Redesigning a minibinder against a Myxococcota SRPBCC domain protein

The starting design is a three-helix minibinder of 67 residues, modelled against an SRPBCC domain-containing protein from Myxococcota. All structures and binding effects described here are computed predictions, not laboratory measurements.

Target sequence: MELRTEIEISAPPAAVWEVLTDFARYPEWNPFLVEVQGSPKVGGELRVAVSPPDSREYHLLATLVTYEPQRELRWRGKWGASFLLEGEHFFRLVAVDVDRTRVIHGEDFRGVLVRFLGRKLTLVARGFVFMNQALKRRVESGLRSSQGAASAAASP

Starting design: NIAEEAEEIYRRILRALSLAASGNPGSNDEAFFFSVMFDSEDLEEIRRYLREDREEFLRLAREELAQ

A model of the two together, with the target as the first chain:
């Protein structure tokens, strides 16, 4: 079973990637993944704090399984045991053109409990959409600041 | 031993599901996760499913522990 959302960001993949992989800054902008701790090393442990809509924050451990600069970030987590419910949370970046990136934000679920997920997946998808919108705002706002600074430097 | 660890996983998961189904997960992160992902009707159905298929649960748990 899979969950997919997407958003288009007016920025090159490098700019999106820089925000997405700066885990230390997540508490500043991310309304859904409010904290991510750990190094960006495949096989490494990530500690993730999740704030679902209308809920308290909870914590999980995940393993980074894909780290392809400007292309894909993916981590695997489990709840209870891997055979019960395991999810791979991922972001794929696709250059639409030089200054536009499509971000595919999703999760792949497996395990014996997957058959029971159907009614609540809409709520989970809303959390992804909130994060996508916040990511877009953070990236595009950062670019406008950088472009403004570069224009000022070029003026003198 | 693996058999005892599998029994421990079973009891832990059923307790987390029970807490989630009662609407009182407290500080139990597994119970809280289940309450976010499943409504109370699903949680009761999951609890019944896992109790009716206890031996399959234990088999899968032992397989995972052996990895």
């Amino acid at each position: 079973m899979e969950l997919r959302t997407e958003i288009e960001i007016s920025a090159p993949p490098a700019a999106v990637w820089e925000v997405l992989t700066d885990f230390a800054r997540y508490p500043e902008w991310n309304p859904f993944l409010v904290e991510v701790q750990g190094s960006p090393k495949v096989g490494g442990e990530l500690r993730v704090a999740v704030s679902p809509p209308d809920s308290r924050e909870y914590h999980l451990l995940a393993t980074l399984v894909t780290y392809e600069p400007q292309r894909e970030l993916r981590w695997r987590g489990k709840w209870g045991a891997s055979f019960l419910l395991e999810g791979e949370h991922f972001f794929r970046l696709v250059a639409v053109d030089v200054d536009r990136t499509r971000v595919i934000h999703g999760e792949d679920f497996r395990g014996v409990l997957v058959r029971f997920l159907g009614r609540k997946l809409t709520l989970v998808a809303r959390g992804f959409v909130f994060m996508n919108q916040a990511l877009k705002r953070r990236v595009e706002s950062g670019l406008r600041s950088s472009q403004g600074a570069a224009s000022a430097a070029a003026s003198p | 031993n693996i058999a005892e660890e599998a029994e421990e996983i079973y009891r832990r998961i059923l307790r987390a599901l029970s807490l989630a189904a009662s609407g009182n997960p407290g500080s139990n992160d597994e119970a809280f996760f289940f309450s976010v992902m499943f409504d109370s009707e699903d949680l009761e159905e999951i609890r019944r499913y896992l109790r009716e298929d206890r031996e399959e649960f234990l088999r899968l748990a032992r397989e995972e522990l052996a990895q």

The binder's second helix lies against target Arg56, Tyr58 and Trp79, while its first reaches target Gly80 and Leu84. The third spans two hydrophobic patches: binder Glu45, Ile46 and Tyr49 join the loop residue Phe38 around target Phe116, and binder Phe57, Leu60, Ala61 and Glu64 gather around target Phe83. Each trial modifies the running best, and only changes that improve on it are carried forward.

Trial 1 combines S27A, A61S and E64P. Binder Ser27 grazes target Arg56, Ala61 rests on target Phe83, and Glu64 hydrogen-bonds to the backbone of target Ser82 and Phe83. Predicted binding is weaker. Pro64 makes no lasting contact and Ser61 only skims the target. Proline cannot replace those hydrogen bonds and may distort the helix, though its effect is not isolated.

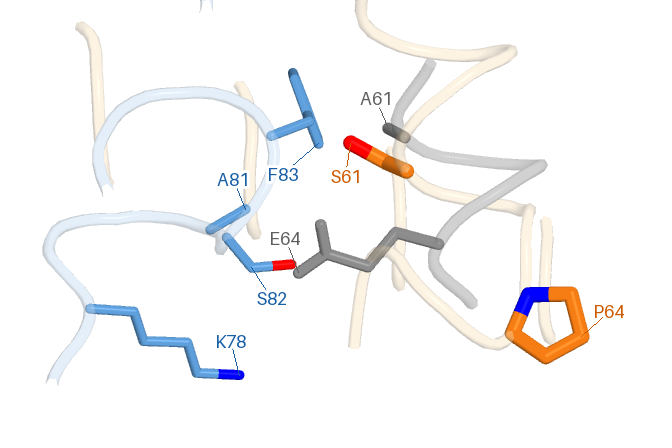
E64P and A61S beside target Ala81, Ser82 and Phe83, with old side chains gray, new ones orange and target residues blue. Here and below, any dashes link polar atoms that lie close in one sampled model; a bond that most other predictions lack is treated as absent in the text.

Trial 2 is D42G, at a third-helix aspartate that brushes target Phe116 and Arg119. Predicted affinity is about the same. Glycine keeps only the faint Phe116 contact, suggesting that the acid contributes little.

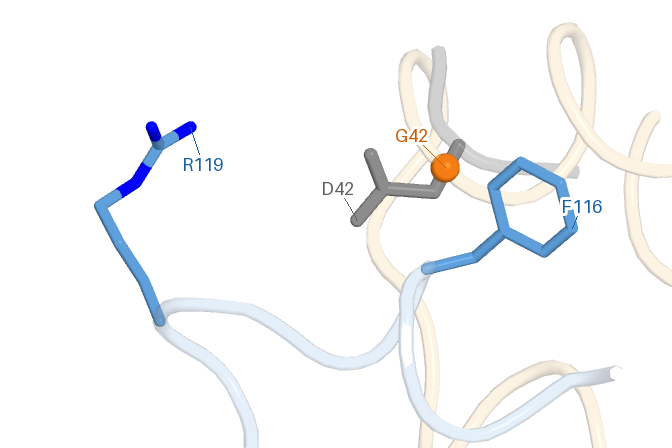
D42G near target Phe116 and Arg119.

Trial 3 makes I9L in the first helix, where Ile9 has no consistent target contact. The result is a predicted gain, and this becomes the running best. Leu9 reaches target Phe83, probably because branching farther from the backbone brings a methyl group toward the ring.

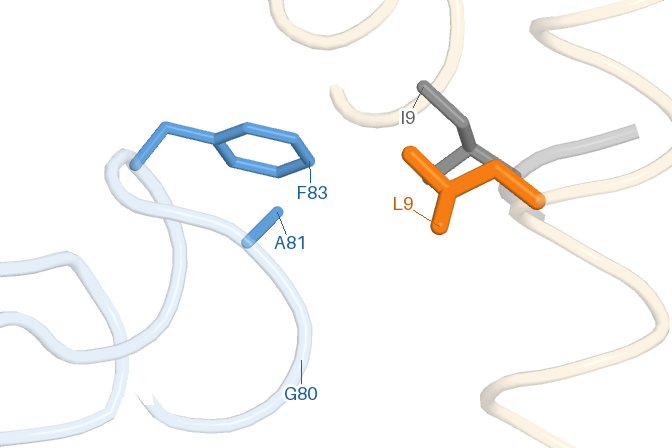
I9L with target Gly80, Ala81 and Phe83.

In trial 4, Y49F removes the hydroxyl from a ring lying against target Arg115 and Phe116. Predicted binding holds level. Phe49 loses Arg115 but stays on Phe116, so the ring appears to supply the useful contact.

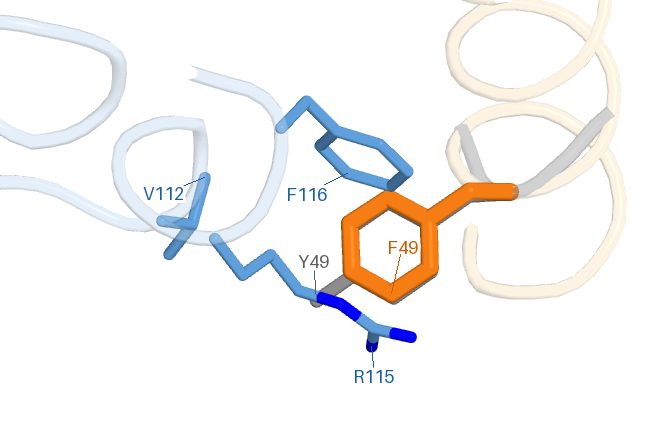
Y49F with target Val112, Arg115 and Phe116.

Trial 5 brings together F32V, E45R and F57I. Binder Phe32 meets target Arg56 and Tyr58, Glu45 meets target Phe116, and Phe57 meets target Phe83 and Leu84. Predicted affinity rises, and all three changes are kept. The new residues retain those partners, except that Ile57 leaves Leu84. Elsewhere, binder Leu9 gains target Ala81, Asp29 gains target His59, and Glu30 regains a hydrogen bond to the target's Gly80 backbone. Smaller hydrophobic side chains may let the helices settle better, but no single change can take the credit.

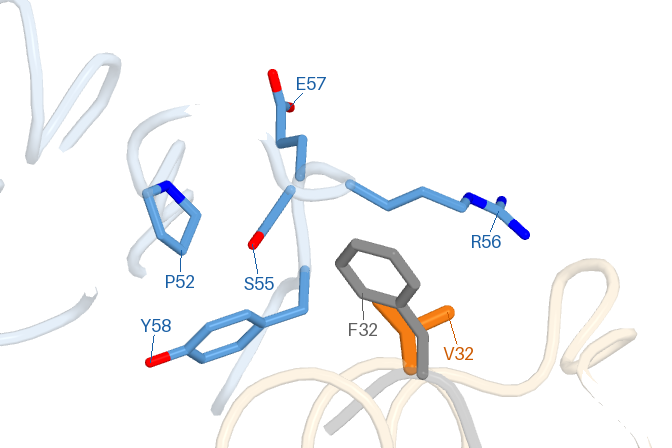
F32V near target Arg56, Glu57 and Tyr58.

Trial 6 applies F34L, F38H and D39R. Binder Phe38 nestles among target Leu113, Phe116 and Leu117. Phe34 lightly meets target Trp79, Leu84 and Leu113, and Asp39 grazes target Lys120. The predicted loss is large. Leu34 contacts Trp79, but His38 keeps only Phe116, and Arg39 lies close to target Arg119. A polar ring in a hydrophobic patch and repulsion between positive charges are both plausible causes.

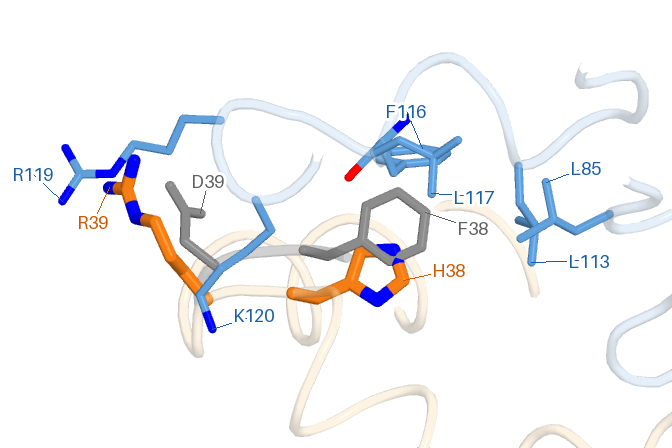
F38H and D39R with target Leu113, Phe116, Leu117 and Arg119.

Trial 7 repeats Y49F on the newer running best, where Tyr49 touches target Val112, Arg115 and Phe116. Predicted affinity is essentially unchanged. Phe49 trades Arg115 for target Leu113, and the hydroxyl again seems dispensable.

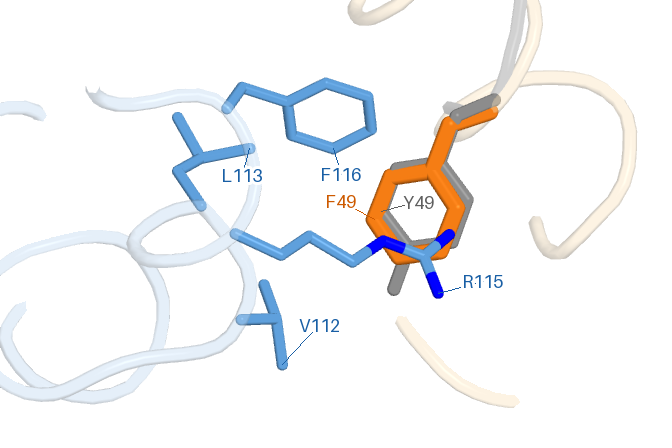
Y49F with target Val112, Leu113, Arg115 and Phe116.

Trial 8 is I46L, at an isoleucine seated against target Leu113 and Phe116. By the model, this design is less likely to bind. Leu46 has the same partners, so the contacts do not explain the loss; side-chain shape may matter here.

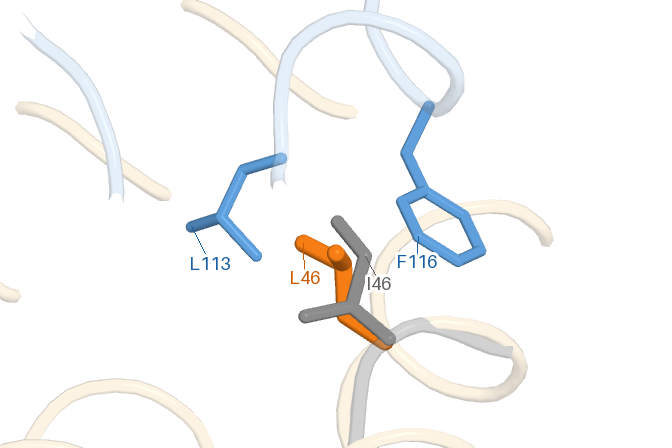
I46L against target Leu113 and Phe116.

Trial 9 combines E30H, V36Q and E64N. Binder Glu30 bonds to the target backbone at Gly80, and Glu64 does so at Ser82 and Phe83, while Val36 touches target Pro52, Ser55 and Tyr58. Predicted affinity falls. His30 preserves the Gly80 bond, but Gln36 leaves Ser55 and Tyr58 for target Lys120 and Val124. Asn64 still bonds to Ser82, though no longer to the Phe83 backbone. Either a polar residue at 36 or a looser hold at 64 could contribute.

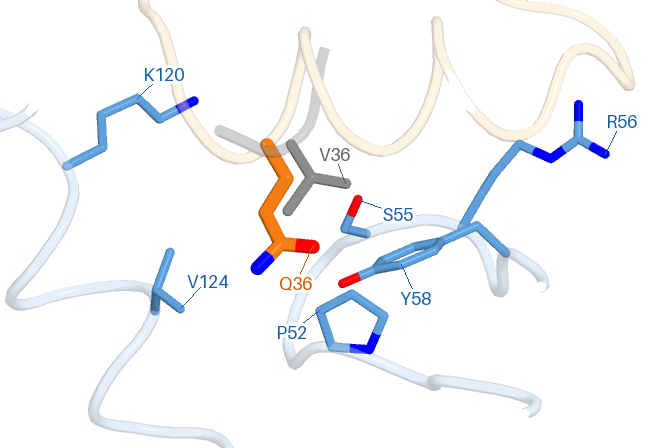
V36Q among target Pro52, Ser55, Tyr58, Lys120 and Val124.

In trial 10, S35A replaces a second-helix serine whose backbone hydrogen-bonds to target Lys120. There is no clear predicted gain or loss. Ala35 only brushes the lysine, which suggests that the bond is expendable.

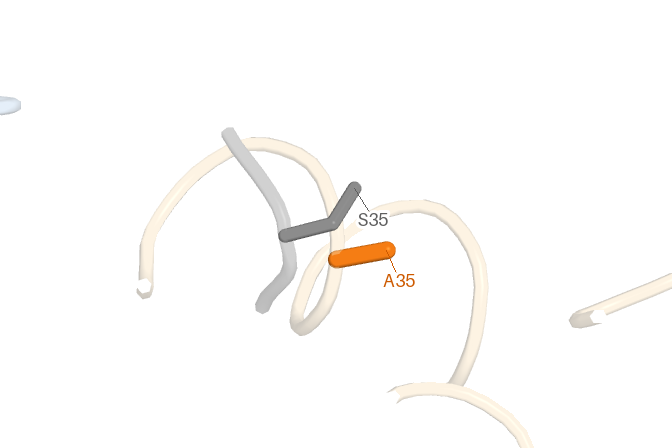
S35A, with no target residue close enough to be drawn.

Trial 11 makes I46V, shortening the side chain that meets target Leu113 and Phe116. Predicted binding stays about level, so Ile46 remains. Val46 keeps both partners. Valine, like isoleucine, branches at the beta carbon, which may explain why it is tolerated where leucine is not.

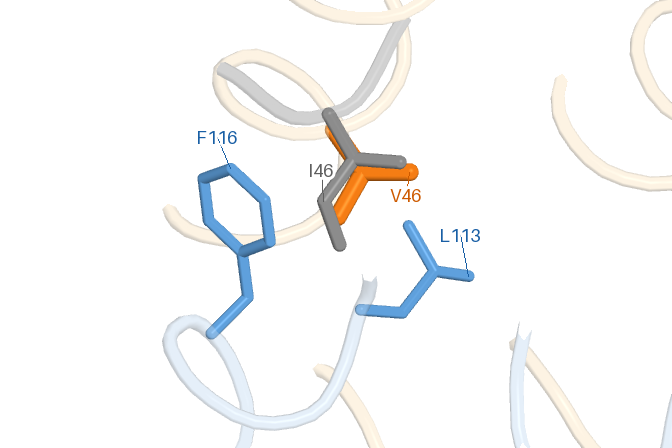
I46V against target Leu113 and Phe116.

Trial 12 applies G26A, E41K and L60I. The backbone of binder Gly26 bonds to target Arg56, Glu41 has no stable target partner, and Leu60 leans on target Phe83. Predicted binding is weaker. Ala26 loses the bond, Lys41 stays off the interface, and Ile60 retains Phe83 while binder Glu64 loses target Ala81. A stiffer loop or an altered fit near Phe83 could be responsible.

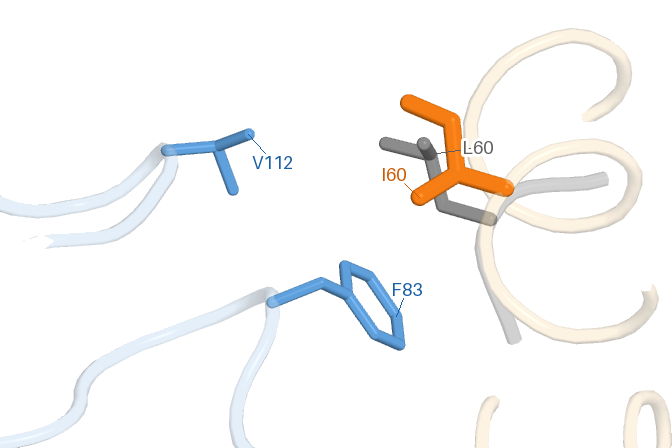
L60I with target Phe83 and Val112.

Trial 13 is E30D, shortening the second-helix acid that bonds to the target's Gly80 backbone. The design is more likely to bind, by the model, and becomes the running best. Asp30 keeps the bond and also rests against target Trp79. Binder Ile13 gains target Phe83 and Met37 gains target Leu121, although binder Arg12, Gly26 and Ser35 lose their hydrogen bonds to the target. The shorter side chain may draw the hydrophobic surfaces closer together.

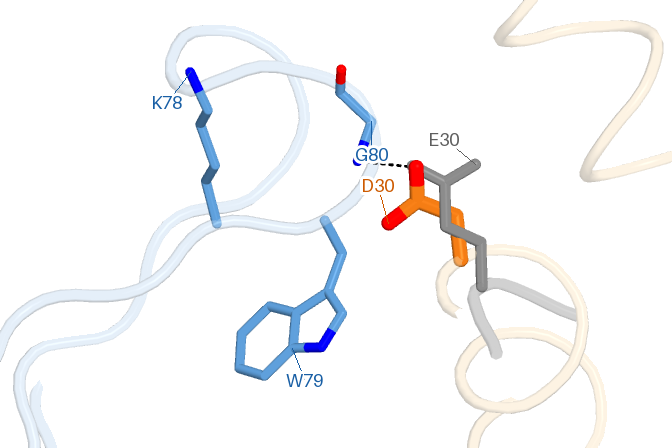
E30D beside target Lys78, Trp79 and Gly80.

In trial 14, G23L replaces a loop glycine in marginal contact with target Arg56. Predicted affinity hardly moves. Leu23 finds no lasting partner, so the added side chain probably lies outside the interface.

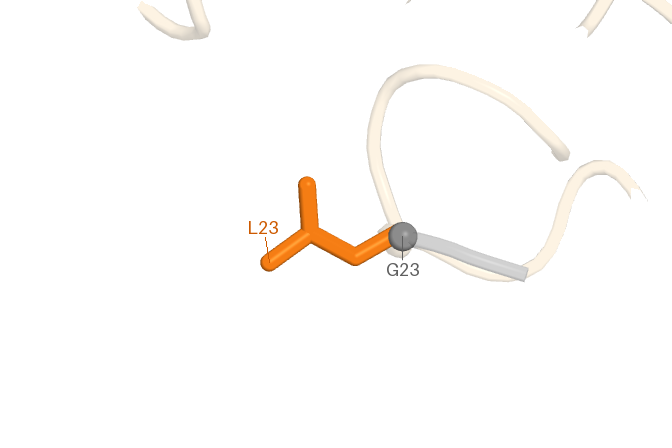
G23L, with no target residue near enough to be shown.

Trial 15 combines F34W, I46L and E64D. Binder Phe34 touches target Trp79, Ile46 touches target Leu113 and Phe116, and Glu64 holds the target loop from Ala81 to Phe83. The outcome is a predicted loss. Trp34 adds target Leu84, Leu85 and Leu113, but Asp64 loses the backbone bonds, perhaps for lack of reach. Since I46L alone already weakens predicted binding, the tryptophan's own effect is unknown.

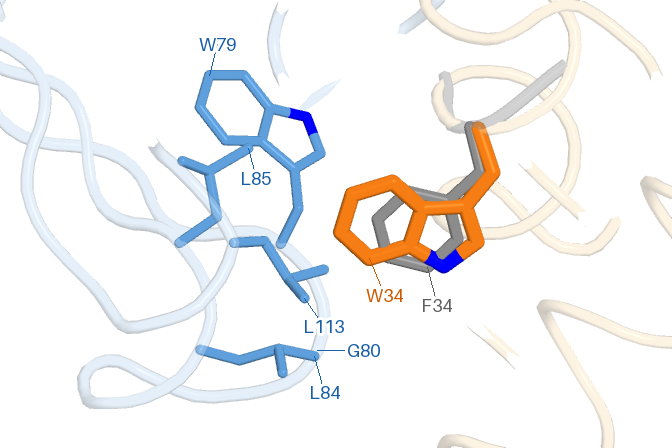
F34W among target Trp79, Leu84, Leu85 and Leu113.

Trial 16 makes I46W at the isoleucine facing target Leu113 and Phe116. Predicted affinity falls sharply. Trp46 keeps both and extends to target Leu84, while binder Tyr49 loses Phe116. The bulky indole likely crowds a site suited to a compact side chain.

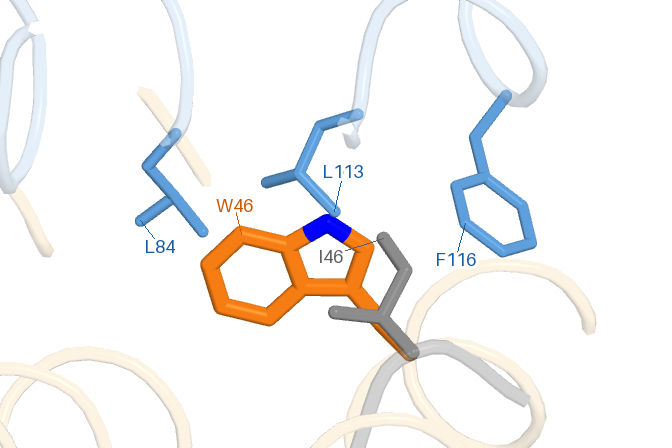
I46W with target Leu84, Leu113 and Phe116.

Trial 17 applies D30S, I57F and E64V. Binder Asp30 engages target Trp79 and Gly80, Ile57 touches target Phe83, and Glu64 bonds to the target backbone at Ser82 and Phe83. Predicted binding is much weaker. Phe57 recovers target Leu84, but Ser30 merely grazes Gly80 and Val64 keeps only a nonpolar contact with Phe83. Releasing both polar anchors on this loop is a likely cause, though the changes cannot be separated.

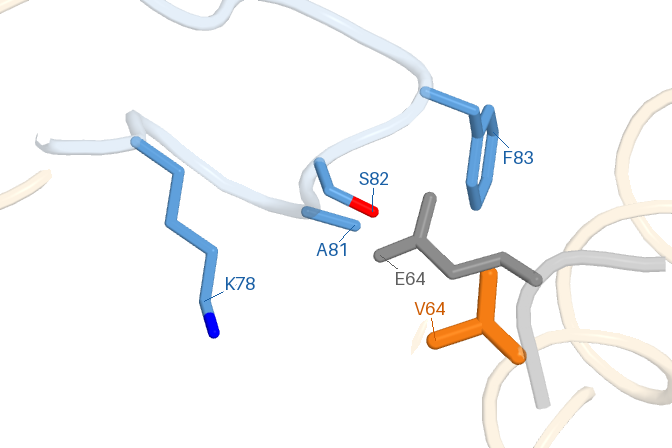
E64V beside target Ala81, Ser82 and Phe83.

The overall best is the design from trial 13, carrying I9L, E30D, F32V, E45R and F57I. It shows a large predicted gain over the start, and its interface is modelled with confidence.

Final design: NIAEEAEELYRRILRALSLAASGNPGSNDDAVFFSVMFDSEDLERIRRYLREDREEILRLAREELAQ

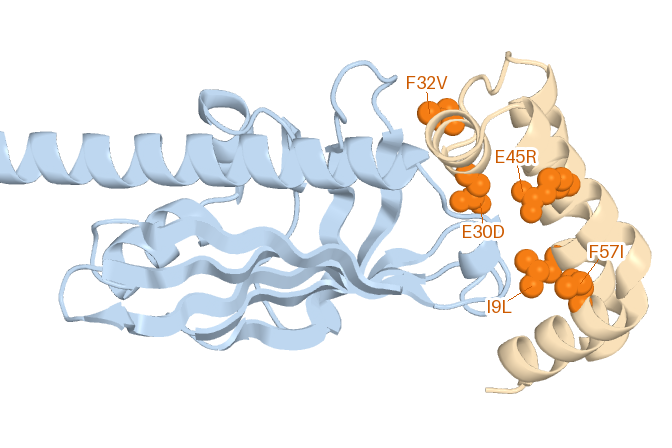
The final complex, with the target pale blue, the binder pale orange and side chains that differ from the start as orange spheres.

The predictions favor a binder that covers the target loop from Trp79 to Leu84 with hydrophobic side chains while hydrogen-bonding to its backbone. On the binder, that means a short aspartate at 30, leucine at 9, and Ile13, Ile57, Leu60 and Ala61 around target Phe83. Glutamate appears preferred at 64, since every design replacing it shows a predicted loss, though always alongside other changes. Binder Val32, Phe33 and Val36 provide a nonpolar face for target Tyr58.

Around target Phe116, the predictions favor isoleucine or valine at binder position 46 and accept tyrosine or phenylalanine at 49. They argue against leucine and especially tryptophan at 46. With less certainty, they also favor keeping binder Phe38 hydrophobic and avoiding positive charge at 39, where aspartate forms a salt bridge with target Arg119.